Scientist: The target is ribosomal RNA small subunit methyltransferase G from Alphaproteobacteria: MSRSADLERILGRSVSRETLERLEAFDAALLKWSSAINLIAKATYAESWSRHILDSAQLYPLAHADFRHWTDLGAGGGLPGLVIACLAAEENPAALVTLVESDARKAAFLATTGRQLDLNVKVLRERIEKTPPLGADILSARALAALPLLLTYAHRHLDPEGTALLPKGRNAAQEVEDARQSWHFDLEISPSRADPDGAILVLRNLRPLDGTR

The starting design is a 64-residue minibinder: MRELELSFRGENSRAVRRFKRRLDRATSEAEAERILRRYIRRNPGSPYAKYYPLFLVEIRYRFA

The two are predicted to dock like this:
Amino acid sequence: MSRSADLERILGRSVSRETLERLEAFDAALLKWSSAINLIAKATYAESWSRHILDSAQLYPLAHADFRHWTDLGAGGGLPGLVIACLAAEENPAALVTLVESDARKAAFLATTGRQLDLNVKVLRERIEKTPPLGADILSARALAALPLLLTYAHRHLDPEGTALLPKGRNAAQEVEDARQSWHFDLEISPSRADPDGAILVLRNLRPLDGTR
Amino acid sequence: MRELELSFRGENSRAVRRFKRRLDRATSEAEAERILRRYIRRNPGSPYAKYYPLFLVEIRYRFA
Repeated sequence: MSRSADLERILGRSVSRETLERLEAFDAALLKWSSAINLIAKATYAESWSRHILDSAQLYPLAHADFRHWTDLGAGGGLPGLVIACLAAEENPAALVTLVESDARKAAFLATTGRQLDLNVKVLRERIEKTPPLGADILSARALAALPLLLTYAHRHLDPEGTALLPKGRNAAQEVEDARQSWHFDLEISPSRADPDGAILVLRNLRPLDGTR
Repeated sequence: MRELELSFRGENSRAVRRFKRRLDRATSEAEAERILRRYIRRNPGSPYAKYYPLFLVEIRYRFA
């Protein structure tokens, strides 16, 4: 299946040639830098498009089309954050994607690649818990923390009316059960099109159980 | 007695809408589990079957 057909399957619509080229350039940059700074596991290099680019892209259609500010926590190699920025560059160019990553080398990769691809991104080289609240419309985090801790970060950075898009693997049910001990949220579930054992948790109205603090 | 907002993106057929209404009207965890299991048995390819453990957590949360 062609890369264009793969994207159409994941997104539910086609993308322009320019958008496909941005994503291919990002994939190439990801592989190039990963030889030096461990952005993705070496075992996944041959399948980077399917296991990383498409896995990240599936979050984009879950967000409302006119989002203004997407924050990706623990952005790492830009998955999903830079993939989102590539998809938004043509059709939602005013939208800002903020990438929070405390590792200096990973932050340098994110900033360099964002500039080279002419993306509307902001890289914050900071620890998530020390960053002032970002007020994001959409918040993502891939493989950052178990859900209870992750929701502490999401609650800090998400606008009260915002949406969190949180990919989880086979342990999603246990993580949700654990999170429900401390958190209220509305939950929708989207099947992962990249991980057959996984789901994307779509969370809104996130608040502490005690509400008064 | 928390309101259960179990949602699954995608399918909104008449059968799914009927199932959701029955689940929403359930008055106990046991009733809600029976409704979910019956739907899954009749619809084994449904996303509700694949993600059954997650929906079970949410049912228990509603009646906690």

Where does it sit?

Colleague: All the structures and binding outcomes here are computed, not measured. A binder loop pairs with a target strand, with S7 and R9 making backbone hydrogen bonds to target I189. The binder's third helix lies across that strand and the target helix bearing A173, V176, E177 and R180. Each trial alters the best design so far, the parent.

Scientist: What does E5S/S7R do?

Colleague: Binder E5 grazes target L187, while S7 bonds to target I189 through its backbone. Predicted binding is stronger with the pair, which becomes the parent. R7 keeps the backbone bond and also rests against target E188, while S5 still only grazes L187. More positive charge may suit this acidic strand, though neither swap is isolated.

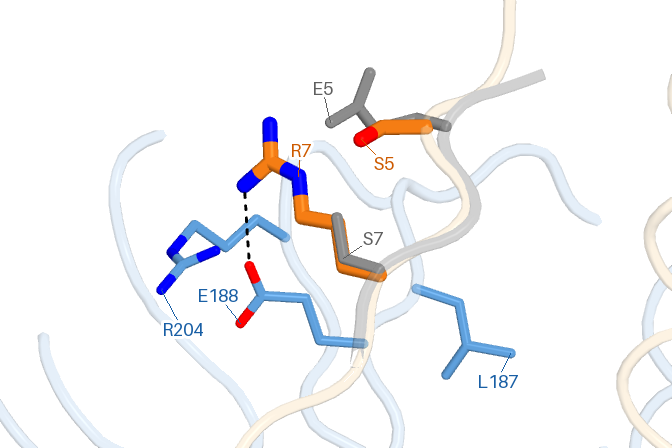
E5S/S7R near target L187 and E188, with old side chains gray, new ones orange and target residues blue. These views use one predicted model apiece and draw its polar contacts as dashes; a bond that most other predictions lack is treated as absent in the text.

Scientist: What about E58W in the third helix?

Colleague: E58 forms a salt bridge with target R180 and touches target L187. The variant scores far below the parent and cannot be placed reliably on the target. Losing the charge pair, adding a bulky ring, or both could be responsible.

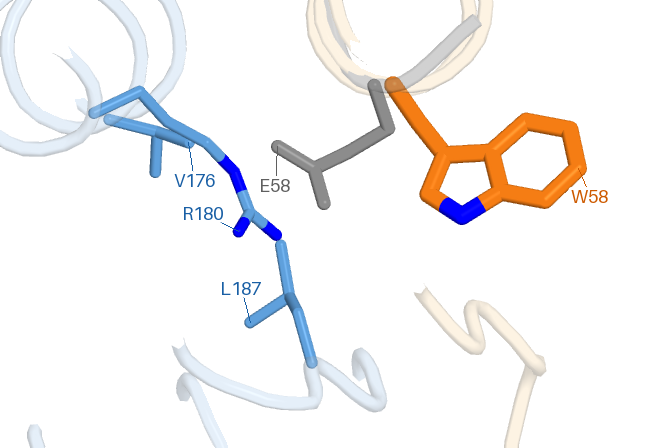
E58W with target V176, R180 and L187.

Scientist: And R7K/V57I/Y61M?

Colleague: R7 lies along target E188 and I189, and V57 meets target A173, V176 and E177. Y61 leans on target R180 and hydrogen-bonds to target H184. The combination is predicted to bind much worse. No dependable arrangement emerges, so the cost cannot be assigned to any one swap.

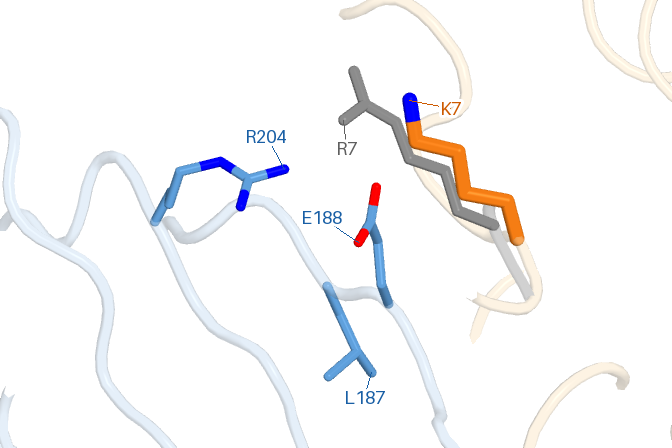
R7K with target L187 and E188.

Scientist: Suppose position 57 changes alone, as V57W?

Colleague: The valine sits against the target helix at A173, V176 and E177. Tryptophan is computed to be strongly unfavorable. Its placement is uncertain, but the space against that helix is probably too shallow for so large a ring.

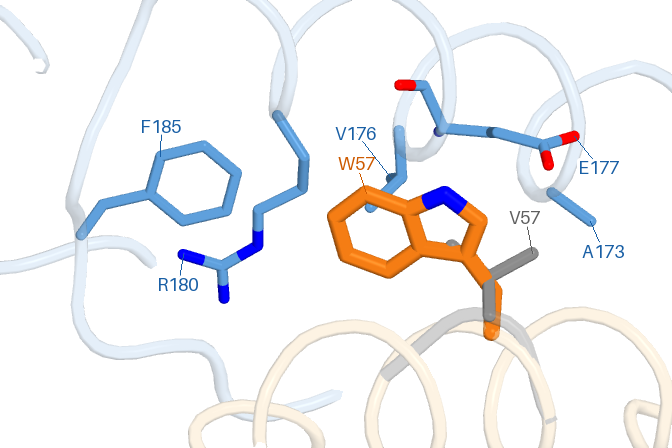
V57W laid onto the parent's pose, near target A173, V176 and E177.

Scientist: How does Y51H/E58Y fare?

Colleague: Y51 covers target P191, G198 and A199 and hydrogen-bonds to the G198 backbone, while E58 pairs with target R180. This trial comes out far behind in the prediction, without a trustworthy binding geometry. Histidine has a shorter reach than Y51, and tyrosine lacks E58's charge, so either could contribute.

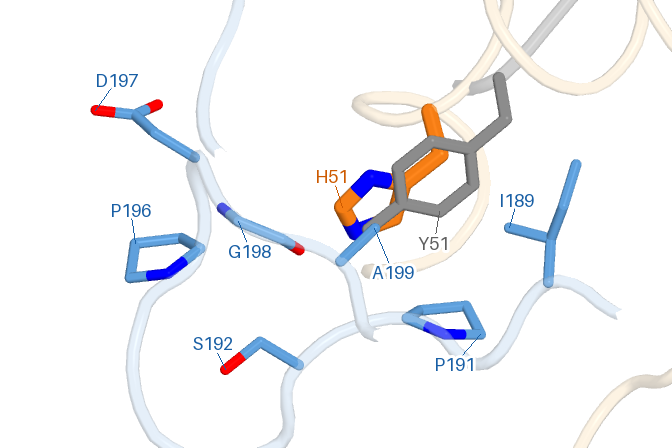
Y51H with target P191, G198 and A199.

Scientist: What happens with F55V?

Colleague: F55 rests on target I189. Predicted binding is much stronger with valine, and this becomes the parent. V55 has no persistent target contact. Elsewhere, binder S5 gains a hydrogen bond to the target L187 backbone, and binder F8 leaves target P191. The smaller side chain may let the loop settle along the strand, although the contacts alone hardly explain so large a gain.

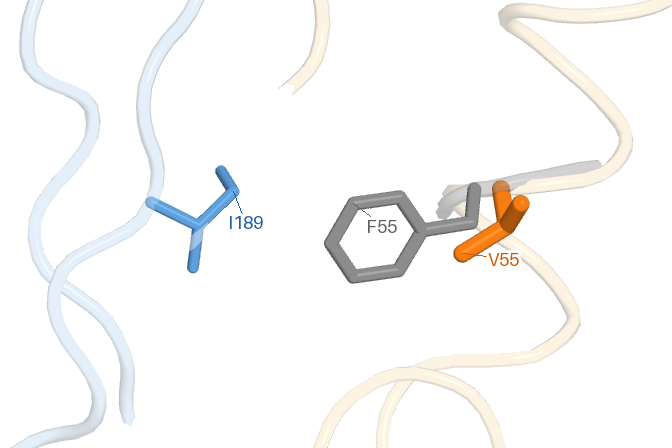
F55V with target I189.

Scientist: And M1P/E3P/F19L?

Colleague: None of these binder residues, two in the opening loop and one in the first helix, touches the target consistently. The variant scores above the parent and replaces it. The new residues make no lasting contacts either, so the interface offers no explanation. The prolines might restrain the loop, or leucine might adjust the binder's fold.

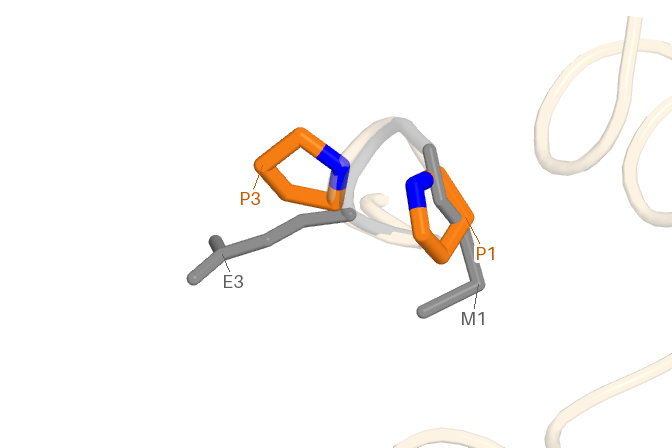
M1P/E3P, with no target residue close enough to draw.

Scientist: What does S5L/R60Y give?

Colleague: S5 now touches target D186 and bonds to the L187 backbone, while R60 forms a salt bridge with target E177. The pair is predicted to bind worse. L5 makes a backbone bond with L187, and binder L6 and Y51 pick up target I189, but Y60 has no steady partner. The lost salt bridge is a plausible cost, though leucine may share the blame.

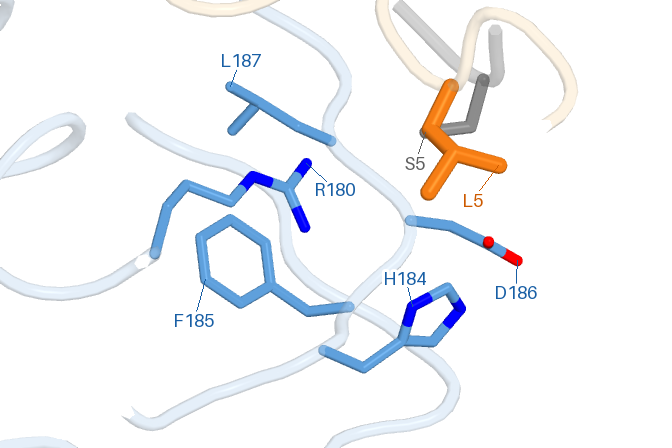
S5L with target F185, D186 and L187.

Scientist: How about Y61N?

Colleague: In this parent, Y61 lies against target R180 and L209 and hydrogen-bonds to target H184. Asparagine comes out behind in the prediction. It retains only the R180 contact, and the binder also loses the S5 bond to L187 and the R60 bridge to E177. The long ring seems to brace this end of the helix.

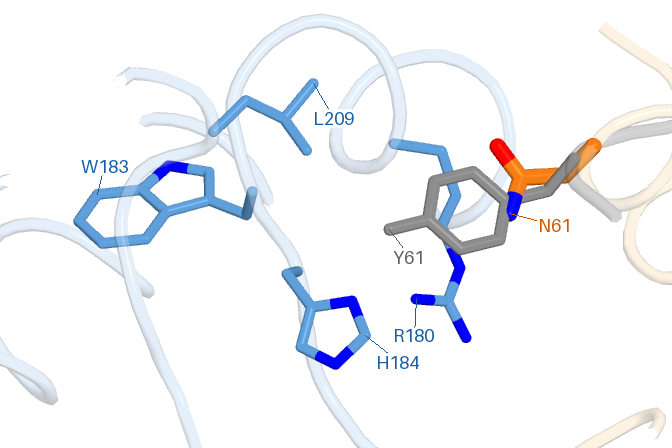
Y61N with target R180, H184 and L209.

Scientist: Back in the loop, what about R7Y?

Colleague: R7 now makes backbone bonds with target L187 and I189, and its side chain forms a salt bridge with target E188. Predicted binding is weaker with tyrosine. Y7 keeps the backbone bonds and still touches E188, but the salt bridge goes, as does binder S5's bond to L187. Beyond the change in charge, the ring may disturb the neighboring loop.

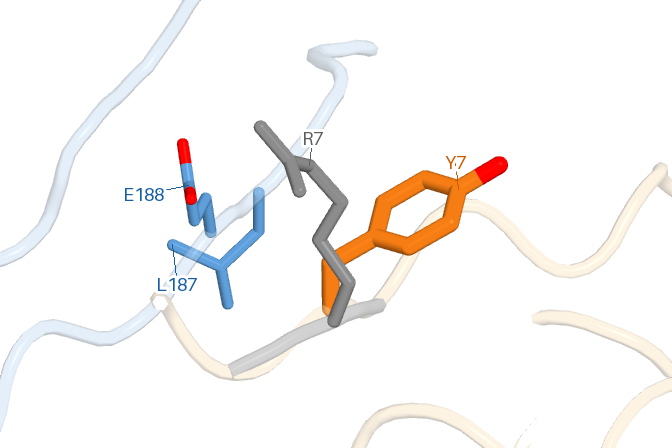
R7Y with target L187 and E188.

Scientist: And Y51Q?

Colleague: Y51 sits over target P191 and A199 and bonds to the target G198 backbone. Glutamine scores far below the parent. It merely brushes A199, while binder K50 loses its bond to the target P196 backbone and R60 its bridge to target E177. That suggests the ring helps position the whole helix.

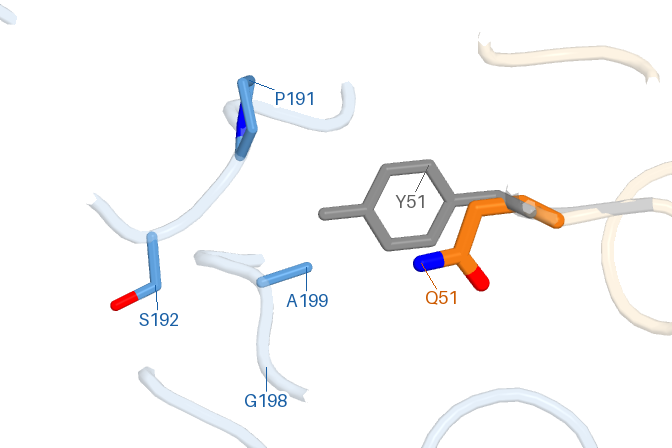
Y51Q with target P191, G198 and A199.

Scientist: What comes of S5H/R9E/Y51S?

Colleague: S5 engages target D186 and L187, and Y51 the patch around target P191. R9 touches target L62 and S190, forms a salt bridge with E188 and bonds to the I189 backbone. Together the swaps are computed to be highly unfavorable. H5 hydrogen-bonds to D186, and E9 trades the E188 bridge for one with target R193, but S51 only skims I189 and P191. The K50 and R60 links vanish again. The resemblance to Y51Q points to the missing ring, without clearing the other swaps.

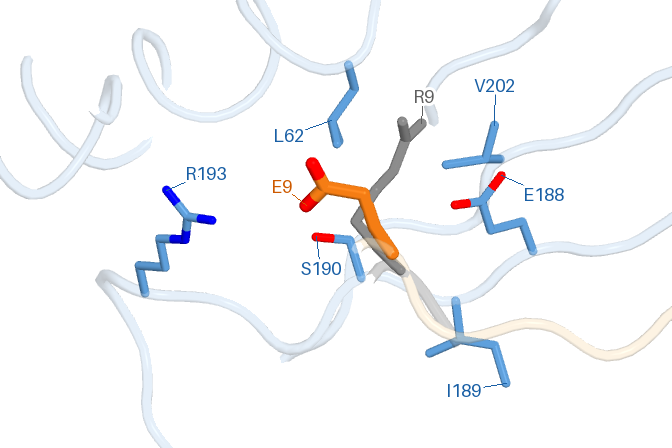
R9E with target L62, E188 and R193.

Scientist: What does adding a hydroxyl do, in F8Y?

Colleague: F8 lies against target I189. The variant is predicted to bind far worse. Y8 moves to target P191, and binder S5 and L6 shift from target L187 to I189. The loop appears to slide along the strand, perhaps because the hydroxyl fits poorly where the plain ring sits.

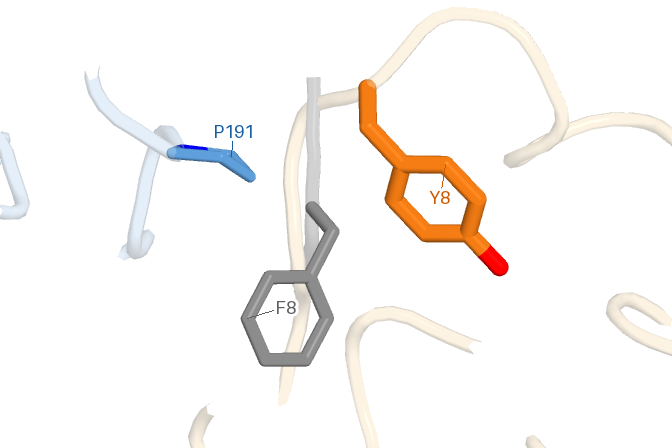
F8Y near target P191, with the old binder laid onto the new pose.

Scientist: And S5T/R7S?

Colleague: S5 contacts target D186 and L187, while R7 contributes backbone pairing and the bridge to target E188. The prediction is about level with the parent, which stays. T5 preserves serine's contacts, and S7 keeps the backbone bonds while giving up E188. Backbone pairing thus seems more important than charge at position 7, unless threonine offsets a loss.

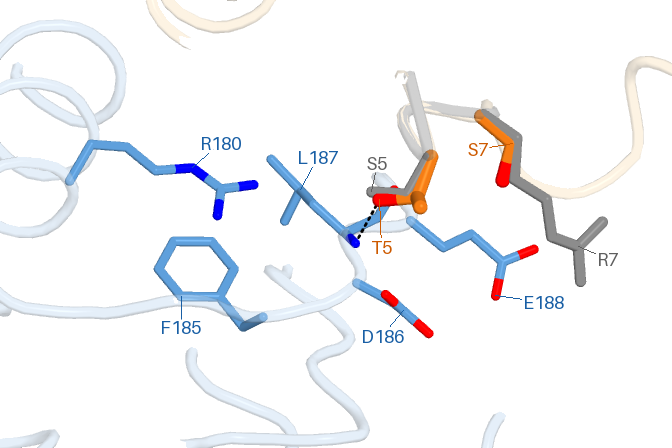
S5T/R7S with target D186, L187 and E188.

Scientist: How does L6D fare?

Colleague: L6 nestles against target L187. Predicted binding is far weaker with aspartate. D6 scarcely reaches target L187 and E188, and binder S5 and R7 lose their bonds to L187. Binder R2 gains a salt bridge with target D186, but R7 approaches the like-charged target R180. Replacing a hydrophobic contact with a charge probably unseats the loop.

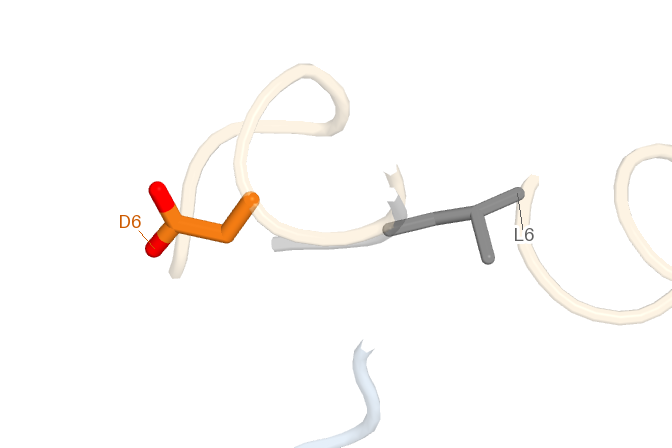
L6D, with the old binder laid onto the new pose and no target residue close enough to draw.

Scientist: Which design is best overall?

Colleague: The one carrying M1P/E3P/E5S/S7R/F19L/F55V, which has a confidently modelled interface and is predicted to bind far better than the start: PRPLSLRFRGENSRAVRRLKRRLDRATSEAEAERILRRYIRRNPGSPYAKYYPLVLVEIRYRFA

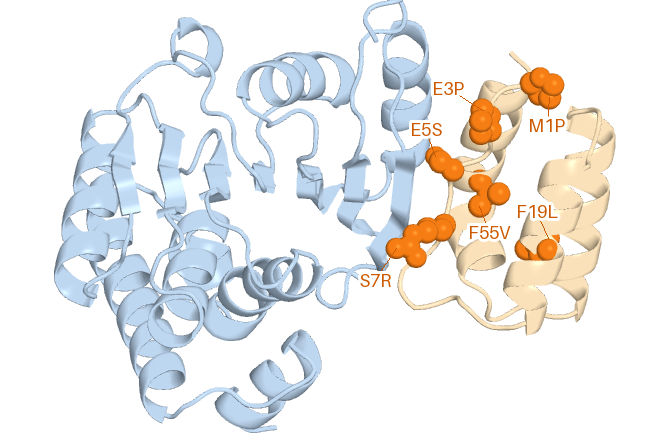
The final complex, with the target pale blue, the binder pale orange and side chains that differ from the start as orange spheres.

Scientist: So what does this target want from a binder?

Colleague: The predictions favor a loop paired with the backbone of target L187 and I189. That loop has a small hydroxyl-bearing residue at position 5, hydrophobic L6 and F8, and R9 beside target E188. Position 7 takes arginine, or serine when accompanied by T5.

On the binder's helix, they favor Y51 over target P191, compact hydrophobic L54 and V57 against target A173 and V176, and valine over phenylalanine at 55. E58 and R60 complement target R180 and E177, and Y61 reaches target H184. The cases for R9 and R60 rest on contacts and combined swaps, and that for L54 on contacts alone.

They disfavor aspartate at binder position 6, tyrosine at 7 or 8, tryptophan at 57 or 58, and smaller polar replacements for Y51 or Y61.